# Tuning a minibinder against an RlpA-like barrel protein

The target is an RlpA-like protein with a double-psi beta-barrel domain, from the fungal group Agaricomycetidae. The site combines barrel strands with neighbouring loops and short helices, and presents aromatic, polar and acidic side chains.

Target sequence: MVAKVLRGLTFVLSVSFWSTGVLGALEDINEIQSRDVPTPGQPVSGGFATYFSQNGLAGACGQVHADSALIAAMDIAIFSNSLCGQLVRITNTQNQKNVTVAIADECSTCQNAESIDLSLGAFEAIADLEQGTVPIMWTLL

Starting binder, a helical design of 75 residues: SLVKLHQEVKDDFRQMERLIRGGKLPSPADAAKARKIEKKFLKYYKKYSKLENSDDPADRKEMERLLKEMKKLLA

This is the structural model for those sequences.
């Protein structure tokens, strides 16, 4: 199925590749699985930060990073490869510490779409590892 | 500790996830088995994550039970 632009004029000779009703909702093919990517600069609340180790494994963006690198894995509802390398400012709402990280992976174990899994270095910048999980807000830059 | 067990479970799962996504499993049958395990793991993990922010001792004990089940599943 093609984009809505192919819905074009309802009056084409043969009806074979278009129809007024063929494209269901707007943007239906590419948005069947909605991505809830927030607007840059708009704060996101209700999520939690956790952490992961790289262990020499490449993330969804294709690169291996040291555990000290400031990177994040975004929830699968948000993540797409177009986000790779984009910056996120994350604030721990319990202590107001913040860190800026680059998106480098997707997270299938995140608690919700507003949650972020952080490299060890990034998590340690805003929390003690013994906490395991802390509430956050964040902004896509 | 609970945090340590949690991290061990996540590390094990991350390794499996990379094998599945990278197509590095030896056969289609192994791939199907791994995807079945992945689906079951994520079901348990969703239950775990709903409890993750609770201070209730019963919830903390259930979290430990779920993590142990997930570690067993990935073994």
């Amino acid at each position: 199925m093609v984009a809505k632009v192919l819905r074009g004029l309802t009056f084409v000779l043969s009806v074979s590749f278009w129809s007024t009703g063929v494209l269901g909702a707007l943007e239906d093919i590419n948005e069947i699985q909605s991505r809830d990517v927030p607007t840059p600069g708009q704060p996101v609340s209700g999520g939690f930060a956790t952490y992961f180790s790289q262990n020499g494994l490449a993330g969804a963006c294709g690169q291996v990073h040291a555990d000290s690198a400031l990177i994040a894995a975004m929830d699968i509802a948000i993540f797409s490869n177009s986000l790779c390398g984009q910056l996120v400012r994350i604030t721990n709402t319990q202590n107001q510490k913040n860190v800026t990280v680059a998106i480098a992976d997707e997270c299938s174990t995140c608690q919700n779409a507003e949650s972020i899994d952080l490299s060890l270095g990034a998590f340690e910048a805003i929390a003690d590892l013994e906490q395991g999980t802390v509430p956050i807000m964040w902004t896509l830059l | 500790s609970l945090v340590k067990l949690h991290q061990e479970v996540k590390d094990d799962f991350r390794q499996m996830e990379r094998l599945i996504r990278g197509g590095k499993l030896p056969s289609p049958a192994d791939a199907a088995k791994a995807r079945k395990i992945e689906k079951k793991f994520l079901k348990y993990y969703k239950k775990y994550s709903k409890l993750e922010n609770s201070d209730d001792p019963a919830d903390r004990k259930e979290m430990e039970r779920l993590l142990k089940e997930m570690k067993k599943l990935l073994a």

All structures here are computed, and every gain, loss or tie is an estimate, with nothing measured. Each mutant is built on and compared with the reference, the best design so far.

## V3R and Y45T

Binder Val3, in helix 1, rests on target Gly132, and binder Tyr45, in helix 2, on target Thr109. Replacing both is predicted to diminish binding sharply. The mutant has no reliable placement; a long charged side chain may fit poorly against Gly132, or threonine may be too short to cover Thr109.

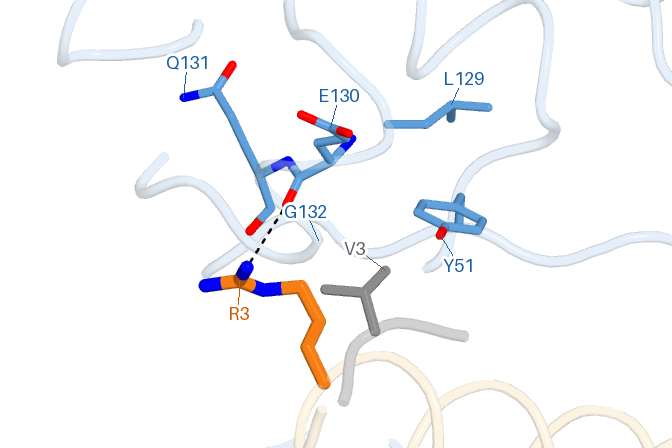
V3R near target Tyr51 and Gly132, with the old side chain gray, the new one orange and target residues blue. Dashes in these pictures mark polar contacts in a single prediction; the text counts only contacts that most of the models share.

## K10Q and R18L

Binder Lys10 and Arg18 form salt bridges with target Asp117 and Asp105 and hydrogen-bond to target backbone. Predicted affinity decreases steeply, and the docking becomes uncertain. Removing positive charges that face aspartates is a plausible cause.

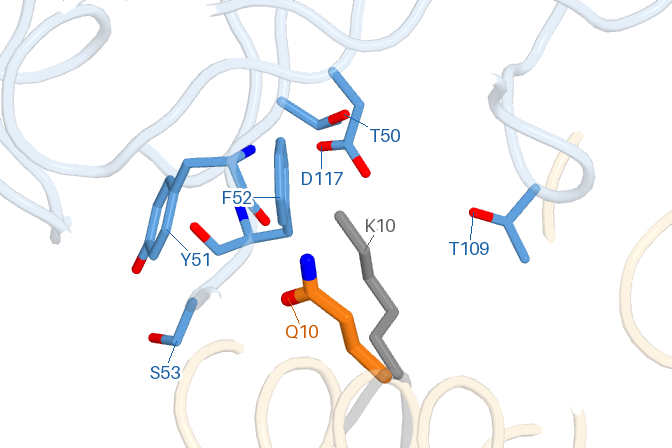
K10Q overlaid on the earlier pose, near target Tyr51 and Asp117.

## Q7F and N53Q

Binder Gln7 touches target Tyr51, while binder Asn53, in a loop, contacts target Phe48 and hydrogen-bonds to Gln111. The modelled interaction gets stronger, and this mutant becomes the reference. Phe7 spans target Tyr51, Phe52 and Ser53, while binder Gln53 keeps only Phe48. Binder Lys10 and Asp11 gain hydrogen bonds to target Thr50 and Asn55. Broader aromatic packing probably contributes.

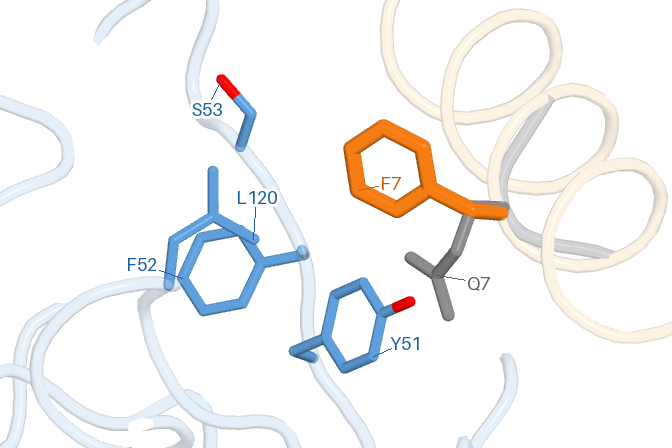
Q7F beside target Tyr51, Phe52 and Ser53, with the old binder overlaid on the new pose.

## K10R and M16I

Binder Lys10 engages target Thr50, Tyr51 and Asp117; binder Met16 has no lasting contact. The pair is expected to hurt. Arg10 keeps the latter two partners but loses Thr50, binder Glu52 leaves target Thr133, and Ile16 stays clear. The larger guanidinium may fit less well despite its matching charge.

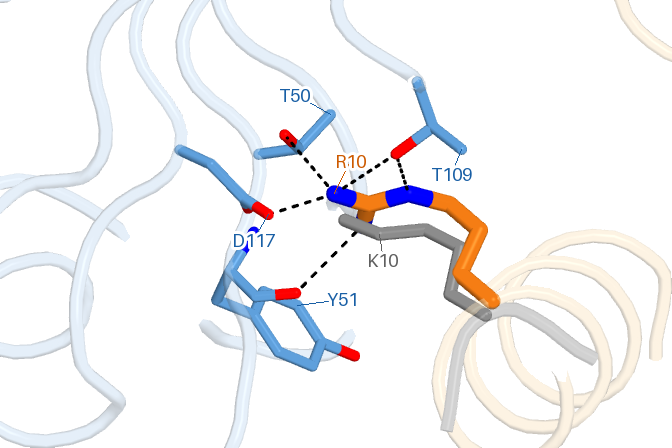
K10R among target Thr50, Tyr51 and Asp117.

## R14W and M16Q

Binder Arg14 lies against target Phe52 and Gln54 and pairs with Asp105, while binder Met16 is outside the interface. Predicted affinity decreases. Trp14 trades the salt bridge for contacts with target Ala73, Cys107 and Thr109, and Gln16 finds no partner. A bulky ring may sit awkwardly beside this acidic patch.

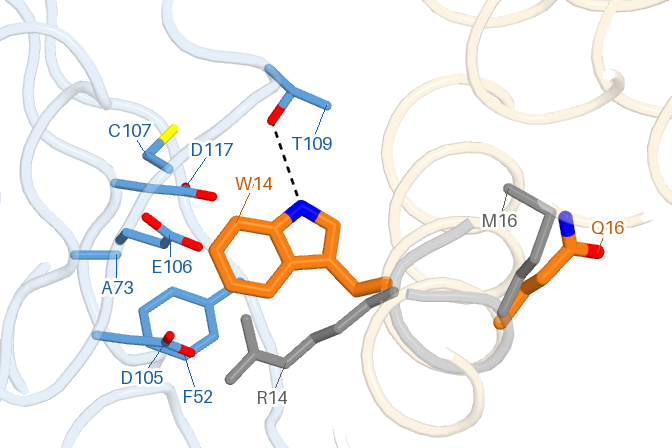
R14W and M16Q, with target Phe52, Asp105 and Thr109.

## A34K and I37L

Neither of these helix 2 residues touches the target consistently. Predicted binding is essentially unchanged, as suits replacements that also stay outside the interface.

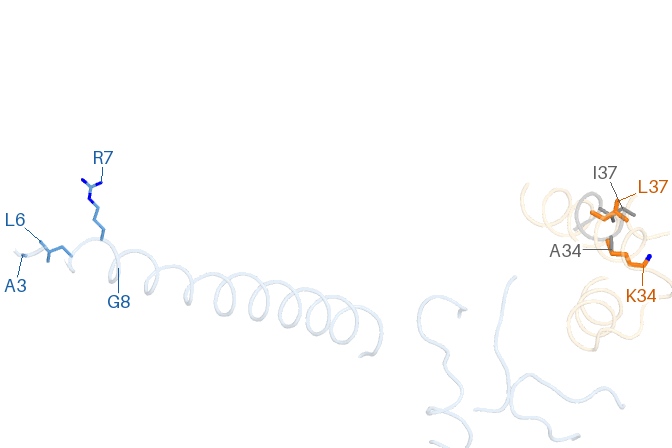
A34K and I37L, with target Ala3, Leu6 and Arg7.

## F7M and F13M

Binder Phe7 covers target Tyr51, Phe52 and Ser53, and binder Phe13 leans on target Thr109. The modelled interaction gets much weaker. Met7 keeps its partners and adds target Leu120, but Met13 loses Thr109. That lost packing is a likely cause, though flexible methionine may also replace the ring poorly at position 7.

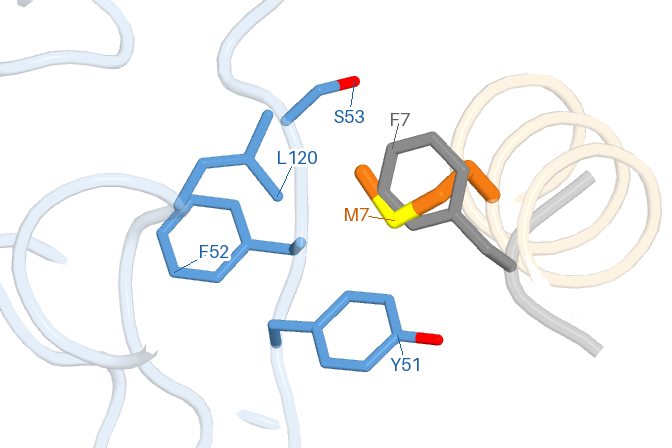
F7M against target Tyr51, Phe52, Ser53 and Leu120.

## F13A and L42R

Binder Phe13 sits on target Thr109, and binder Leu42 grazes target Ser108. These substitutions are expected to hurt badly. No dependable complex emerges, perhaps because both strip hydrophobic cover from the same target loop.

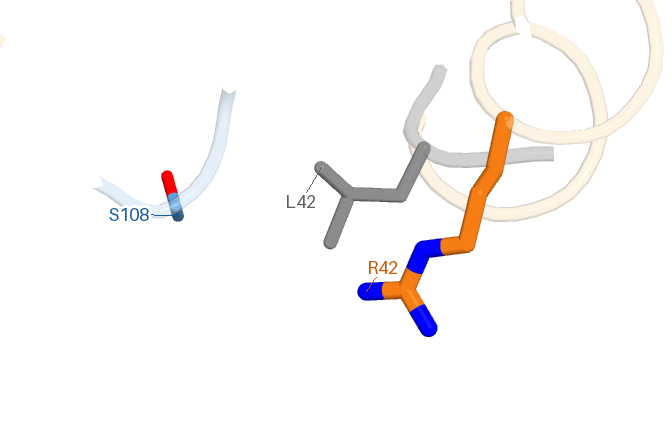
L42R overlaid on the earlier pose, beside target Ser108.

## Y45H and Y48F

Binder Tyr45 contacts target Thr109, whereas binder Tyr48 has no regular partner. The pair is predicted to boost binding and is carried forward. His45 keeps the packing and adds a hydrogen bond to the Thr109 backbone; binder Phe48 remains free. Binder Phe7 and Leu42 settle onto target Leu120 and Ser108, while binder Lys10 releases target Thr50. The smaller polar ring may allow closer seating.

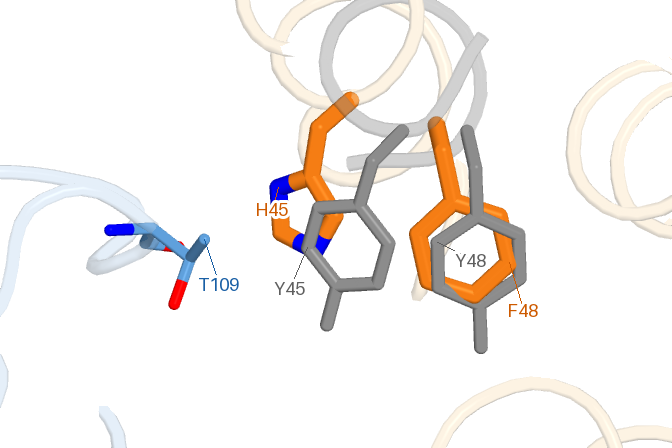
Y45H and Y48F, with target Thr109.

## G22P, L25M and I37P

Of these binder residues, only Leu25 reaches the target, brushing Val5. Predicted affinity decreases. None of the replacements makes a lasting contact, and binder Arg21 loses its salt bridge to target Glu106. Prolines in helices 1 and 2 may distort the scaffold.

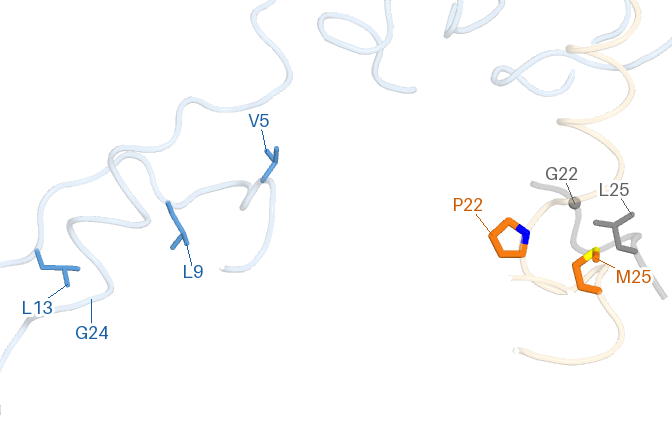
L25M and G22P, with target Val5, Leu9 and Leu13.

## V3I, K24Q and L73F

Binder Val3 touches target Glu130 and Gly132; binder Lys24 and Leu73, the latter in helix 3, are outside the interface. The modelled interaction gets far weaker. Ile3 retains only Glu130, Gln24 meets target Phe11 and Leu13, and Phe73 makes no contact. Binder Phe7, Arg18 and Leu42 lose some contacts as the pose moves, so added bulk may be unseating the helices.

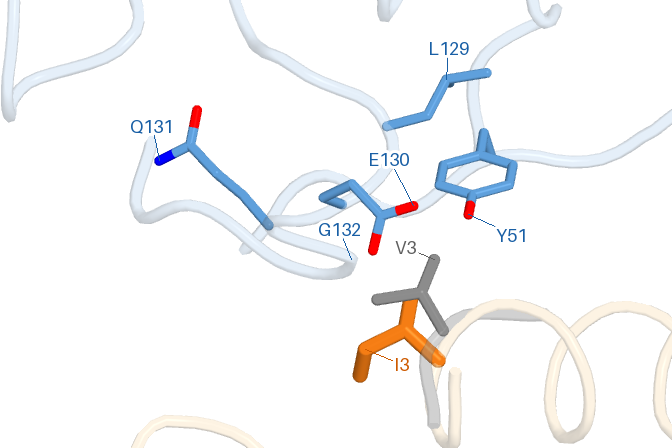
V3I near target Glu130 and Gly132.

## D11E and R14N

Binder Asp11 hydrogen-bonds to target Asn55, and binder Arg14 engages target Phe52, Gln54 and Asp105. Predicted affinity holds roughly level. Glu11 keeps Asn55, while Asn14 only skims Phe52. New bonds from binder Arg18 to the backbone of target Ser53 and Gln54 may compensate, so the Arg14 salt bridge looks dispensable here.

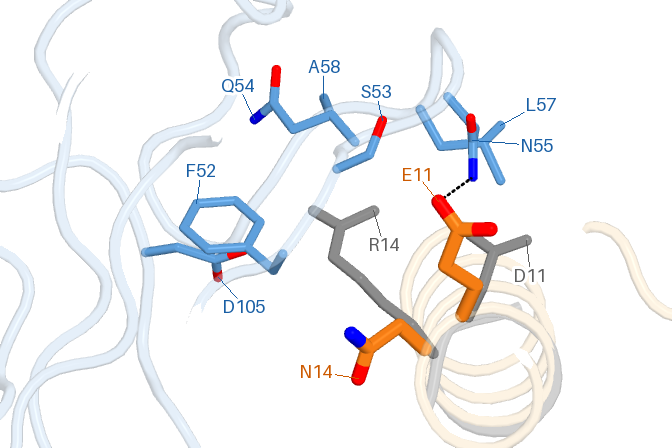
R14N and D11E, with target Phe52, Asn55 and Asp105.

## L25I and L73Y

Binder Leu25 lightly touches target Val5, and binder Leu73 has no partner. The pair is predicted to diminish binding greatly. Neither new residue holds the target, yet helix 2 loses contacts with target Ser108, Thr109 and Gln111. An indirect effect on the binder's fold is possible, but the contacts do not establish it.

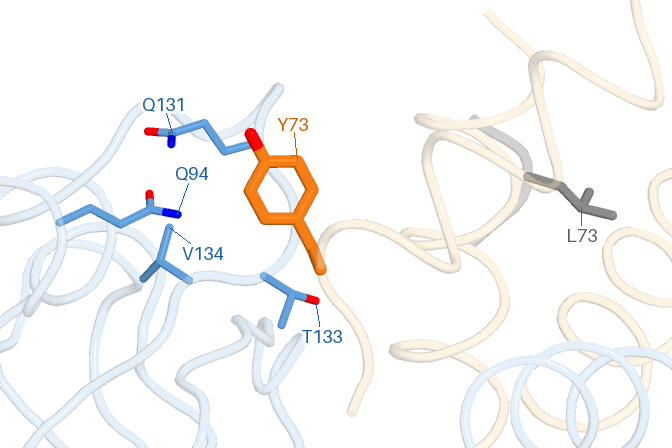
L73Y near target Gln131 and Thr133, with the old binder overlaid on the new pose.

## R21A and K24M

Binder Arg21 forms a salt bridge with target Glu106, while binder Lys24 is unengaged. The modelled interaction stays about as strong. Neither replacement contacts the target, suggesting that this salt bridge contributes little.

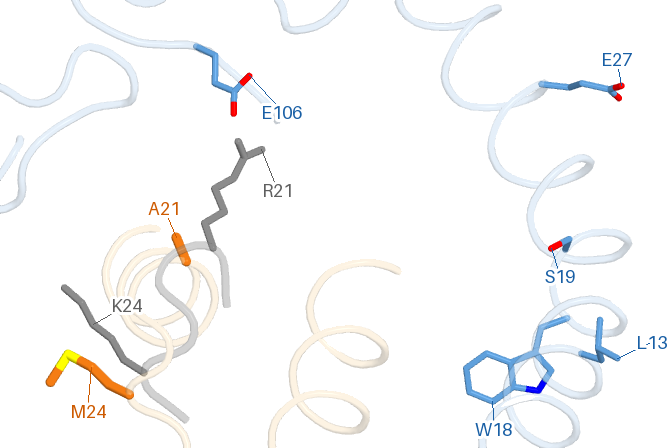
R21A and K24M, with target Leu13, Trp18 and Glu106.

## R21L and I37V

Binder Arg21 again starts paired with target Glu106, and binder Ile37 with nothing. Little change in binding is expected. Leu21 and Val37 both stay clear, further evidence that the Glu106 pairing is optional.

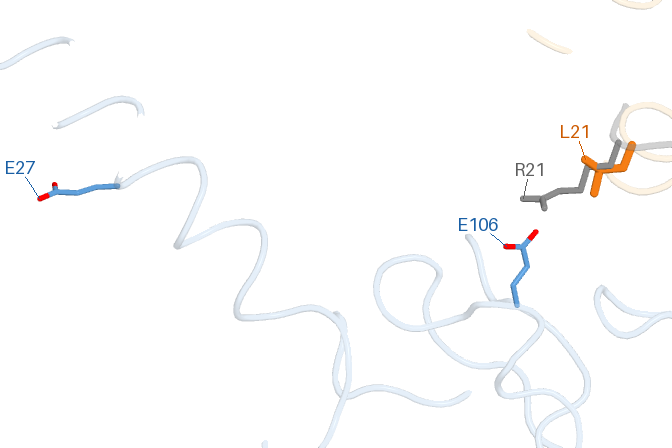
R21L near target Glu27 and Glu106.

## K10H and A75Y

Binder Lys10 links target Asp117 and the Tyr51 backbone; the binder's terminal Ala75 is free. Predicted affinity decreases markedly. His10 gives up both links to lie on target Thr109, and Tyr75 grazes target Lys4. Histidine, shorter and mostly neutral, probably cannot replace lysine's charge and reach.

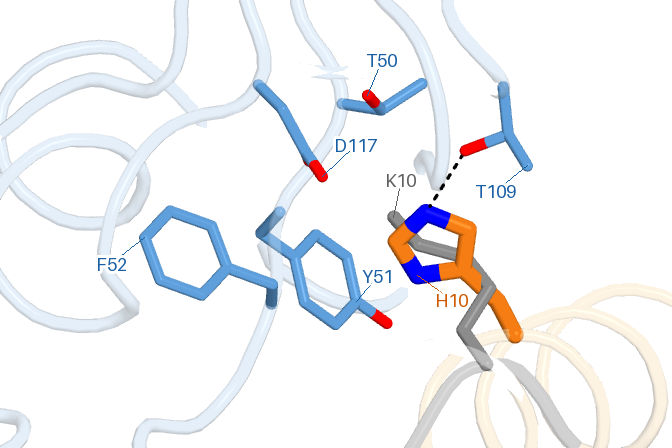
K10H among target Tyr51, Thr109 and Asp117.

## K24M and L25M

These binder loop residues offer only Leu25's glancing contact with target Val5. The substitutions are expected neither to help nor to hurt. Both methionines stay off the target, consistent with a peripheral loop.

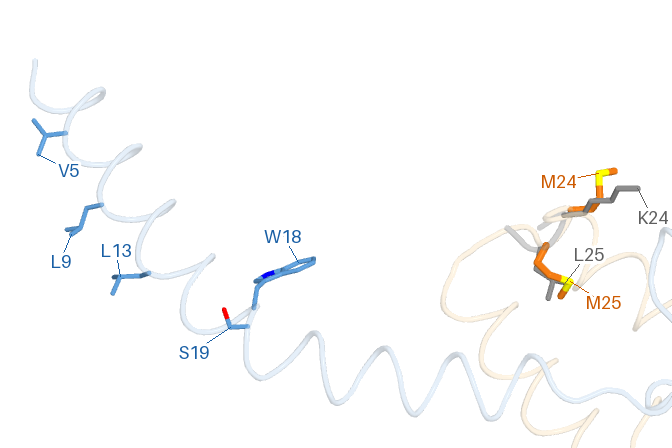
L25M and K24M, with target Val5, Leu13 and Trp18.

## E52Q and Q53N

Binder Glu52 rests on target Thr133, and binder Gln53 on target Phe48. Predicted affinity barely moves. Gln52 skims target Thr50, Gln111 and Thr133, while Asn53 keeps Phe48 and hydrogen-bonds to Gln111. Looser packing and the added bond may offset each other.

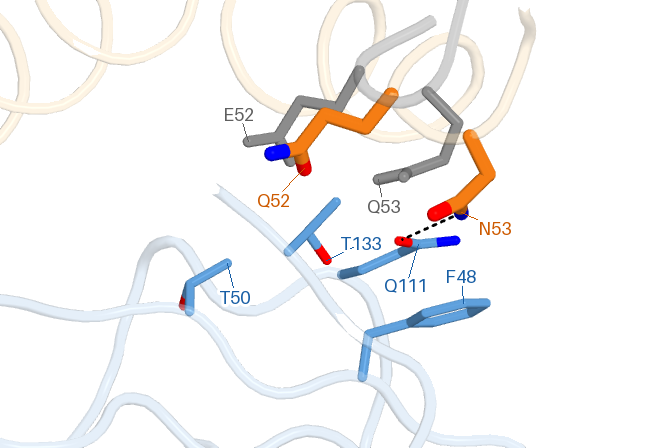
Q53N and E52Q, with target Phe48, Gln111 and Thr133.

## V3P, M16I and E52Q

Binder Val3 contacts target Glu130 and Gly132, binder Met16 nothing, and binder Glu52 target Thr133. Together the substitutions are predicted to boost binding, and all are kept. Pro3 retains Gly132, Ile16 stays clear, and Gln52 touches only lightly. Binder Gln53 gains hydrogen bonds to target Gln111 and Thr133, although binder His45 loses its backbone bond. Proline is often tolerated in a helix's first turn and may help seat this end, but its contribution is not isolated.

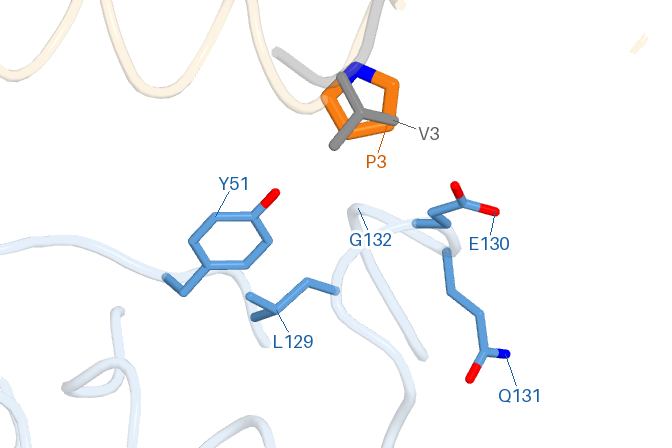
V3P near target Glu130 and Gly132.

## The final design

The best design carries V3P, Q7F, M16I, Y45H, Y48F, E52Q and N53Q. Its interface is confidently modelled, and its predicted binding is far stronger than that of the starting binder.

Final sequence: SLPKLHFEVKDDFRQIERLIRGGKLPSPADAAKARKIEKKFLKYHKKFSKLQQSDDPADRKEMERLLKEMKKLLA

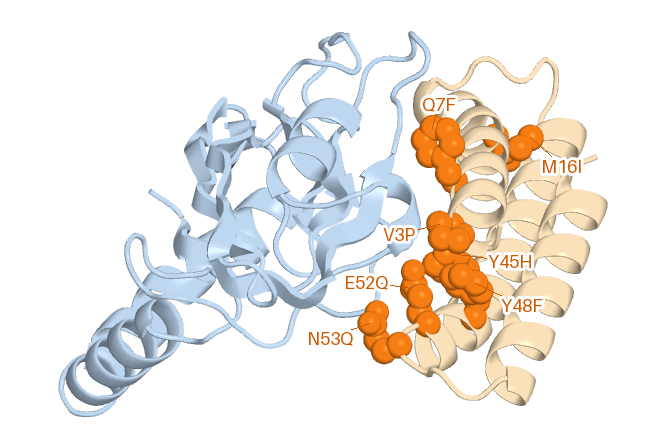
The final complex, with the target pale blue, the binder pale orange and side chains that differ from the start as orange spheres.

## What this target wants

Since substitutions came in groups, individual preferences are inferences. On binder helix 1, the predictions favor a compact residue at 3 against target Gly132, phenylalanine at 7 over target Tyr51 and Phe52, and lysine at 10 reaching target Asp117 and the Tyr51 backbone. They favor keeping binder Asp11 or a glutamate facing target Asn55, and binder Arg18 bonding to that loop's backbone.

The target's Ser108–Thr109 loop is best covered by binder Phe13, Leu42 and a ring such as His45, with binder Glu17 hydrogen-bonding to Ser108. An amide at binder position 53 suits target Phe48 and Gln111. The salt bridges from binder Arg14 and Arg21 appear negotiable.

The predictions argue against replacing binder Lys10 or Phe13, enlarging position 3, placing tryptophan at 14 or an aromatic at 73, and putting proline beyond a helix's first turn.